# A minibinder against an Archaeoglobales BrnT family toxin

The starting design was an 86-residue minibinder that laid two helices and a strand against its target, a BrnT family toxin from Archaeoglobales.

Target sequence: MRLVVKHHIAMKIAKKHGVAVAEVFEVLEGDFLYMRVKGNRYRIIGKTLGGRFLTIFVDKKGQIYELVTARDSTDSEKRLYKKKMEG

Starting design: QEDKEFLKKQAKKELKKLLKILDKEVKEKKKIAARGSASSGKAKKEAKKIAKKIRRVFIAMFASLKILKQLERGDDEYFFDVFKNQ

The predicted pose of the binder on its target:
């Protein structure tokens, strides 16, 4: 599966949320929750290699996902991850 | 441009962070090997977790290097093979 990250999205998440594109990739290479939120948009919740919890939104466009945004997870999102992934 | 330089600095900072994580995991691997009971089931499971994390760190470092190459070429997007192949 392929993720596309456009330059302006990379700038947005870096400046607005302090999230590096590499951190998004770290989450997606690990164990993460994956859920549809509406239409072709999916919410992903996972951890970076440094232990940072990120919530990532992507749009599925055929065989490609496009990054919409990424931010630090809320407390409720962290609790959901722990419930589903850690027991 | 200024955006390009900002993203370059961010990718380099991420590489430095990943190198620190790699160093930590390599040291932990050495501690497990030095315990003298490295063949125990618990030690083998622990070593497998560390090996998996080291592999993920290398993959993440290559992703950061790809970002730097794309910025040098003037590419306007990145792409990665993600979402584990079932």
């Amino acid at each position: 599966m392929r993720l596309v990250v456009k330059h302006h999205i990379a700038m947005k998440i870096a400046k607005k949320h302090g999230v590096a594109v590499a951190e998004v990739f770290e989450v997606l290479e690990g164990d993460f929750l994956y859920m549809r939120v509406k239409g072709n948009r999916y919410r992903i919740i996972g951890k970076t290699l440094g232990g940072r919890f990120l919530t990532i939104f992507v749009d599925k466009k055929g065989q490609i996902y496009e990054l919409v945004t990424a931010r630090d997870s809320t407390d409720s999102e962290k609790r959901l991850y722990k419930k589903k992934m850690e027991g | 441009q200024e955006d390009k330089e900002f993203l370059k600095k961010q990718a380099k900072k991420e590489l430095k962070k990943l190198l620190k994580i790699l160093d930590k995991e390599v040291k932990e691997k050495k501690k497990i090997a030095a315990r003298g009971s490295a063949s125990s089931g618990k030690a083998k499971k622990e070593a497998k977790k560390i090996a998996k994390k080291i592999r993920r760190v290398f993959i993440a470092m290559f992703a950061s290097l790809k970002i730097l190459k794309q910025l040098e070429r003037g590419d306007d997007e990145y792409f990665f093979d993600v979402f584990k192949n079932q």

All structures and shifts in binding came from computation, not experiment.

The binder's first helix rested Phe6 and Leu7 against target Met11, while its second crossed target Val21, Phe25, Glu29 and Leu49. Along the binder's strand, Tyr78, Phe80 and Val82 formed backbone hydrogen bonds with target Val5, Leu3 and Met1, respectively.

## 1. Q10K and R56E

With Q10K and R56E, the mutant matched the starting design in silico. Binder Lys10 only grazed target Ala20, and Glu56 stayed against target Leu49 but lacked arginine's hydrogen bond to the target Glu26 backbone. That bond seemed dispensable, or was offset by gains elsewhere. Neither edit was kept.

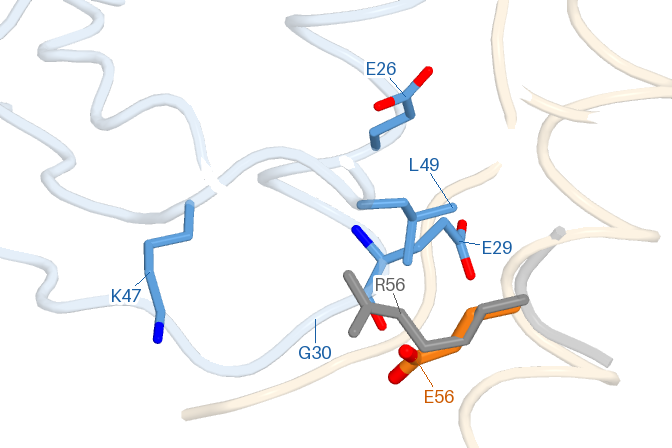
R56E beside target Glu26, Glu29 and Leu49, with the old side chain gray, the new one orange and target residues blue. In every panel, a dashed line is a polar contact in that particular model; the discussion ignores those that don't recur across predictions.

## 2. I67Y

I67Y outperformed the starting design by a wide margin in silico and became the running best. Binder Ile67 had touched target Val21 and Ala22, whereas tyrosine met Val21 and Phe25. The larger, aromatic side chain probably covered this hydrophobic patch more fully.

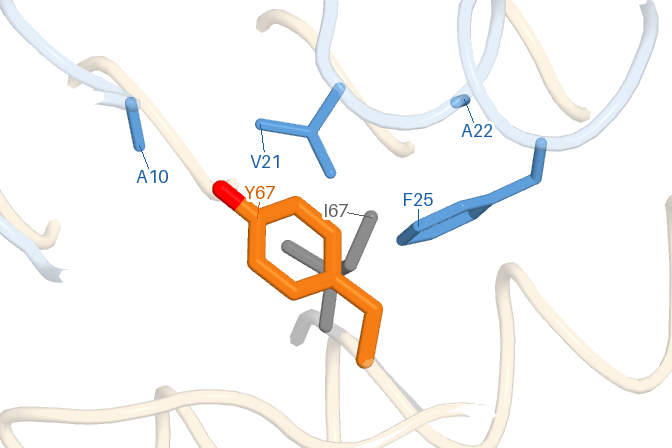
I67Y beside target Ala10, Val21, Ala22 and Phe25.

## 3. I59A and G74D

Together, I59A and G74D outperformed the running best in silico, and both were carried forward. Binder Ala59 retained isoleucine's contact with target Glu29, while loop position 74 had no lasting target contact before or after. Trimming the side chain may have made room for binder Arg56, which now also reached Glu29, but neither edit was tested alone.

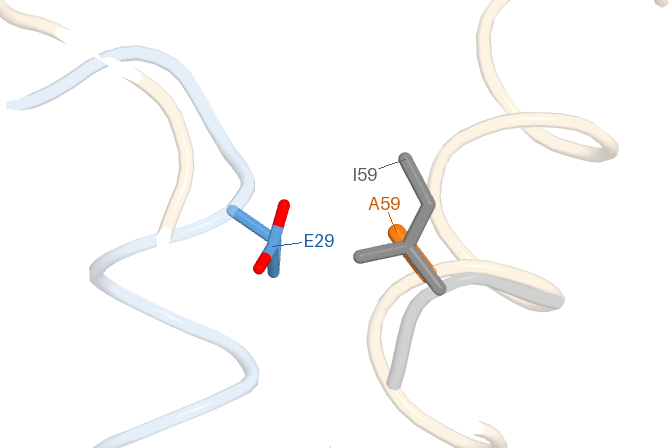
I59A beside target Glu29.

## 4. K53V and F83Y

K53V with F83Y made little difference in silico and was set aside. Binder Val53 only brushed target Leu49, and binder Tyr83 likewise loosened its predecessor's contact with target Glu29. Neither contact appeared critical.

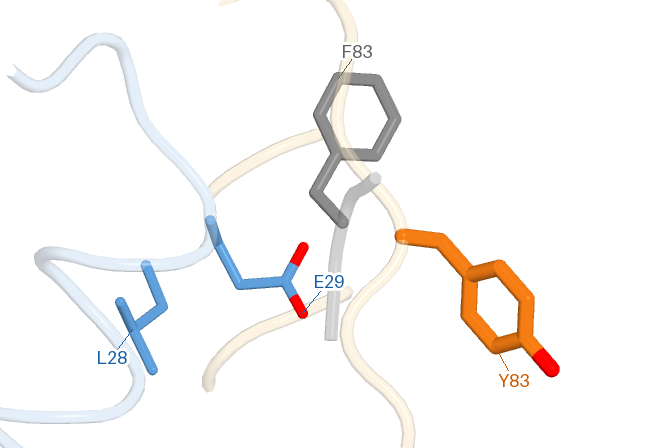
F83Y beside target Leu28 and Glu29.

## 5. K4L

The K4L mutant underperformed in silico. Binder Lys4, early in the first helix, had leaned on target His7; leucine found no stable partner, and binder Phe6 lost target Lys15. A long, polar side chain apparently suited this edge better.

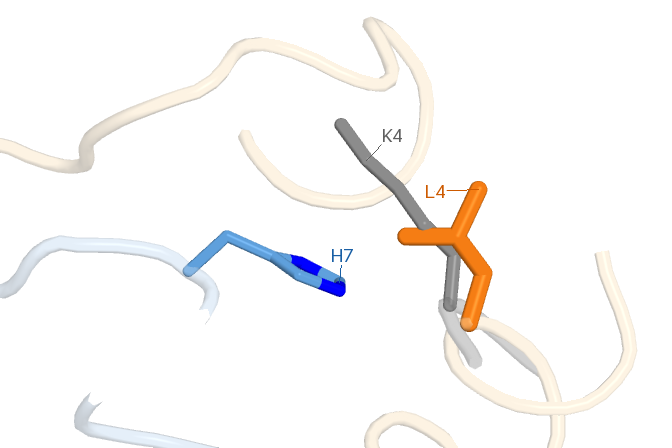
K4L beside target His7.

## 6. K4V, R56P, A63I and F83A

Combining K4V, R56P, A63I and F83A gave a mutant that underperformed in silico. Binder Pro56 lost arginine's hydrogen bonds to the backbone of target Glu26 and Lys47, and binder Val4 scarcely reached target His7. New contacts from binder Ile63 and Ala83 did not compensate. Proline may have strained the second helix, though its effect was not isolated.

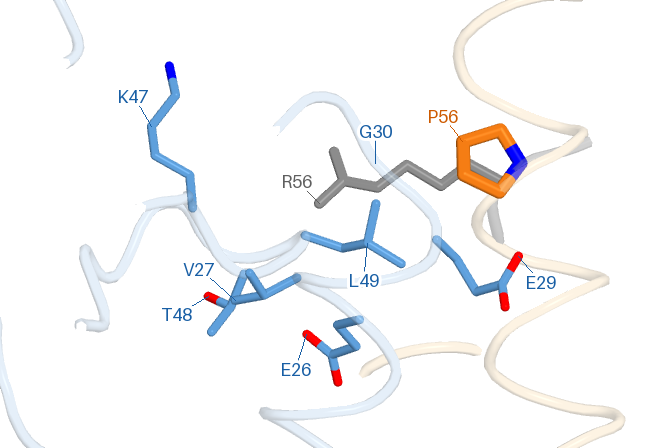
R56P beside target Glu26, Gly30, Lys47 and Leu49.

## 7. D3W, K53M, V57F and F83N

In silico, the mutant bearing D3W, K53M, V57F and F83N underperformed severely. Binder Trp3 lacked aspartate's hydrogen bond to target His7, Met53 let go of target Leu49, and Asn83 only skimmed target Glu29. Binder Phe57 still met Leu49, perhaps with too much bulk. Any of these could have contributed.

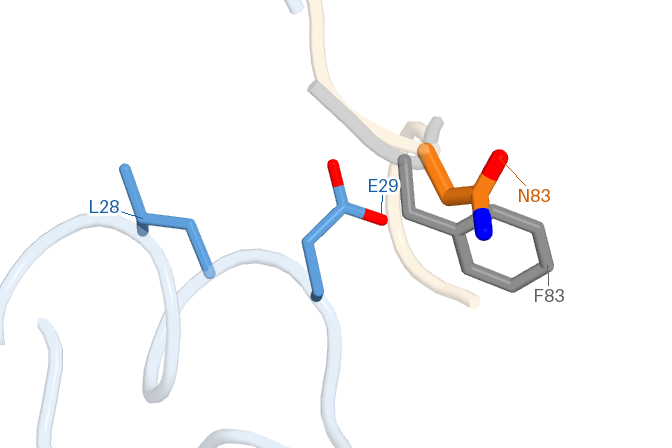
F83N beside target Leu28 and Glu29.

## 8. E14K and R56H

E14K and R56H left the mutant level with the running best in silico and were not retained. Binder Lys14 replaced a like-charge approach to target Glu23 and Glu26 with a salt bridge to Glu23. Binder His56 hydrogen-bonded to the target backbone at Glu26 and Gly30 instead of Glu26 and Lys47. The improved charge pairing brought no evident net benefit.

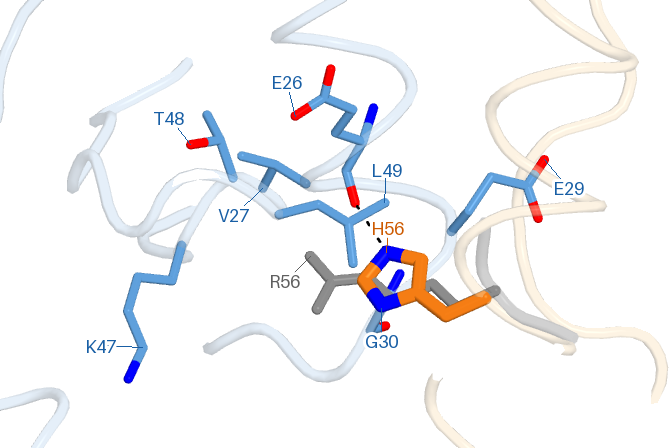
R56H beside target Glu26, Gly30, Lys47 and Leu49.

## 9. F6R, Q10K, L18I and K84L

The set F6R, Q10K, L18I and K84L underperformed in silico. Binder Phe6 had covered target Met11, Ala14 and Lys15, a surface arginine hardly reached. Binder Ile18 kept leucine's partners, and Lys10 and Leu84 gained some. Losing the aromatic cover plausibly outweighed those gains.

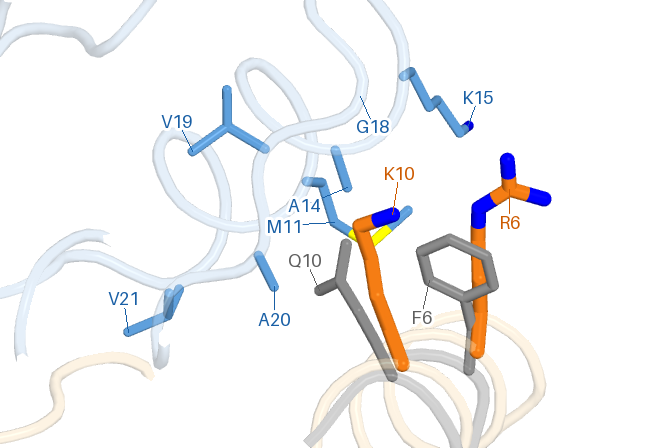
Q10K and F6R beside target Met11, Ala14, Lys15, Val19 and Ala20.

## 10. V57P, A59Q, E77M and F80H

With V57P, A59Q, E77M and F80H, the mutant underperformed heavily in silico. Binder His80 preserved the strand pairing but lost target Val5, and Met77 drew away from target Val4 and Lys6. Binder Pro57 and Gln59 kept the old contacts. A proline within a helix and a polar ring at a hydrophobic site were both likely liabilities.

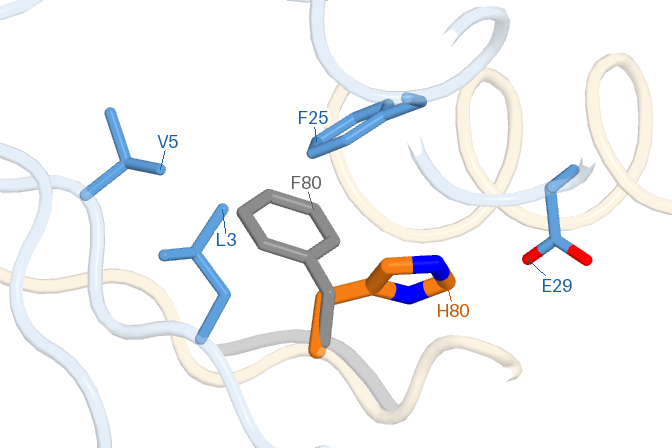
F80H beside target Leu3, Val5, Phe25 and Glu29.

## 11. D3S, L18I, E77D and Y78F

D3S, L18I, E77D and Y78F jointly underperformed in silico. Binder Ser3 and Ile18 preserved their predecessors' contacts, but the shorter Asp77 made only glancing ones. Binder Phe78 lost both tyrosine's hydrogen bond to target His7 and its backbone pairing with target Val5, suggesting that this end of the strand had loosened.

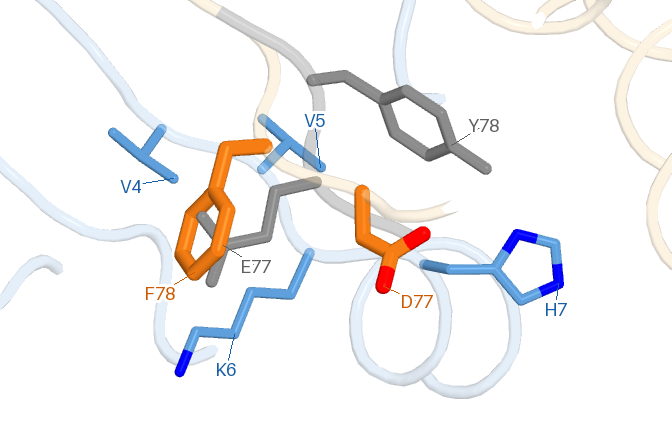
Y78F and E77D beside target Val4, Val5, Lys6 and His7.

## 12. Q10I, L18H, R56G and F79M

The mutant carrying Q10I, L18H, R56G and F79M greatly underperformed in silico. Binder Gly56 gave up arginine's hydrogen bonds and close packing, and may have made the helix too flexible. Binder His18 exchanged contact with target Leu49 for a hydrogen bond to target Glu26, while binder Ile10 and Met79 stayed engaged. No single cause was isolated.

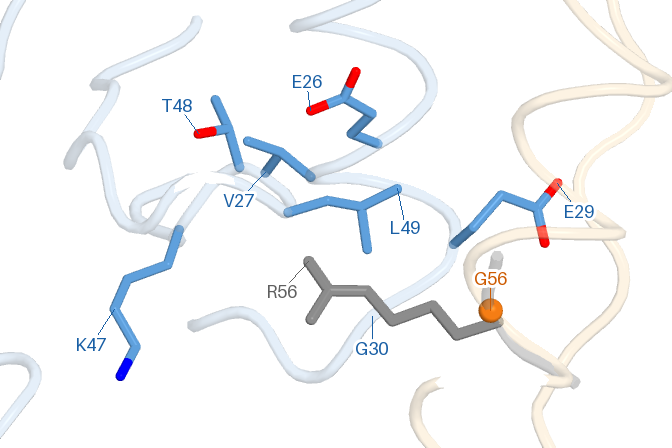
R56G beside target Glu26, Glu29, Lys47 and Leu49.

## 13. L18M and E77R

No appreciable change in silico followed L18M and E77R, so the running best stood. Binder Met18 kept target Glu26 but lost Leu49, and binder Arg77 brought a like charge near target Lys6. The contacts did not explain this tolerance.

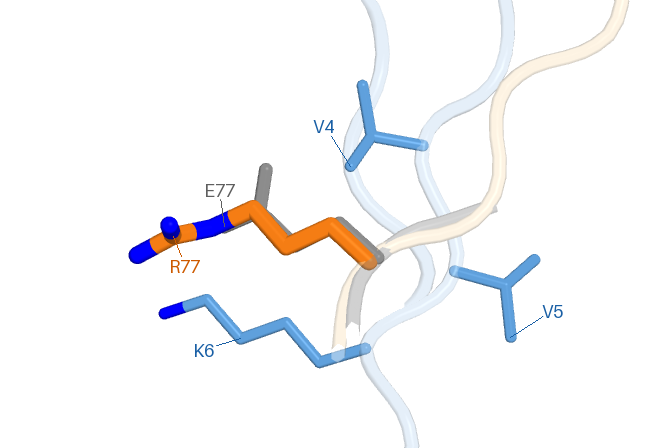
E77R beside target Val4, Val5 and Lys6.

## 14. V57Y and A63F

V57Y paired with A63F underperformed by a large margin in silico. Binder Tyr57 remained on target Leu49, and Phe63 added target Glu29 to its contact with Phe25. However, binder Ile21 and Lys53 both lost Leu49, suggesting that one or both rings crowded the interface.

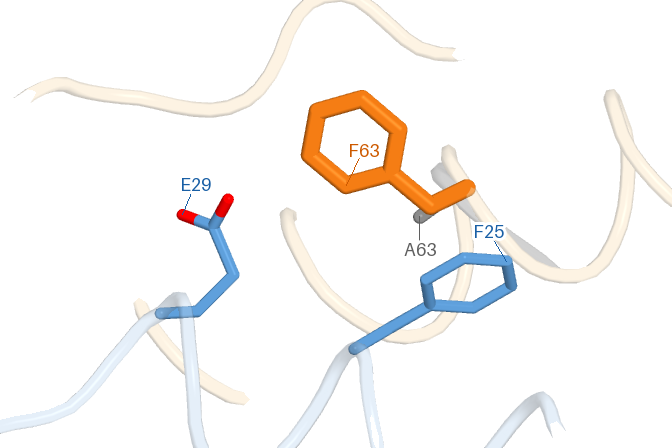
A63F beside target Phe25 and Glu29.

## 15. E25S, K27A, A60V and A63L

The mutant with E25S, K27A, A60V and A63L outperformed the running best in silico and replaced it. Binder Val60 reached beyond target Glu26 to Phe25 and Glu29, while binder Leu63 spanned target Phe25 and, newly, Glu29. Binder positions 25 and 27 made no sustained target contact before or after. Moderate aliphatic growth probably improved the fit, although the edits were only tested together.

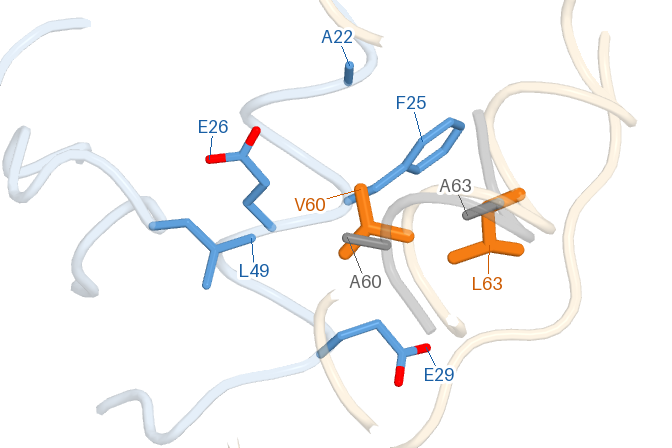
A60V and A63L beside target Phe25, Glu26 and Glu29.

## 16. K53R

K53R performed on a par with the running best in silico and was not adopted. Binder Arg53 lay against target Leu49 as lysine had, consistent with their similar chemistry. Binder Asn85 lost its hydrogen bond to the target Gly30 backbone without apparent cost.

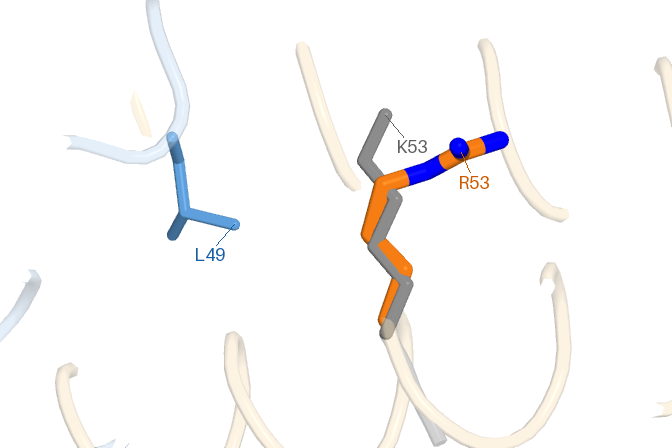
K53R beside target Leu49.

## The final design and the target's preferences

Mutant 15 was the overall best and far outperformed the starting design in silico. It carried E25S, K27A, I59A, A60V, A63L, I67Y and G74D.

Final design: QEDKEFLKKQAKKELKKLLKILDKSVAEKKKIAARGSASSGKAKKEAKKIAKKIRRVFAVMFLSLKYLKQLERDDDEYFFDVFKNQ

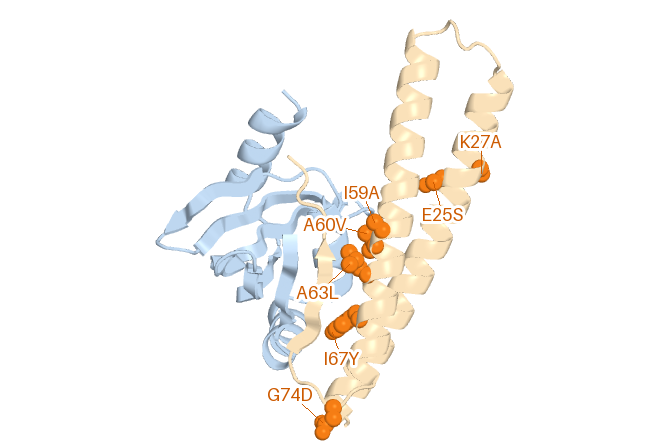
The final complex, with the target pale blue, the binder pale orange and side chains that differ from the start as orange spheres.

The predictions favored well-fitted cover around target Val21 and Phe25. Tyrosine at binder position 67 had the clearest support; alanine at 59, valine at 60 and leucine at 63 arrived in favorable combinations. They also favored retaining the binder's paired strand, with Tyr78 hydrogen-bonded to target His7 and hydrophobic residues at 80 and 82. On the binder's first helix, they preferred Lys4 beside target His7 and Phe6 over target Met11. Binder Arg56 bonded to the target backbone, yet mutants with glutamate or histidine there held level.

The predictions disfavored leucine at binder position 4. Less certainly, because the edits came in groups, they argued against proline or glycine in the binder's second helix, aromatic bulk at 57 or 63, and polar replacements for its Phe6, Phe80 and Phe83.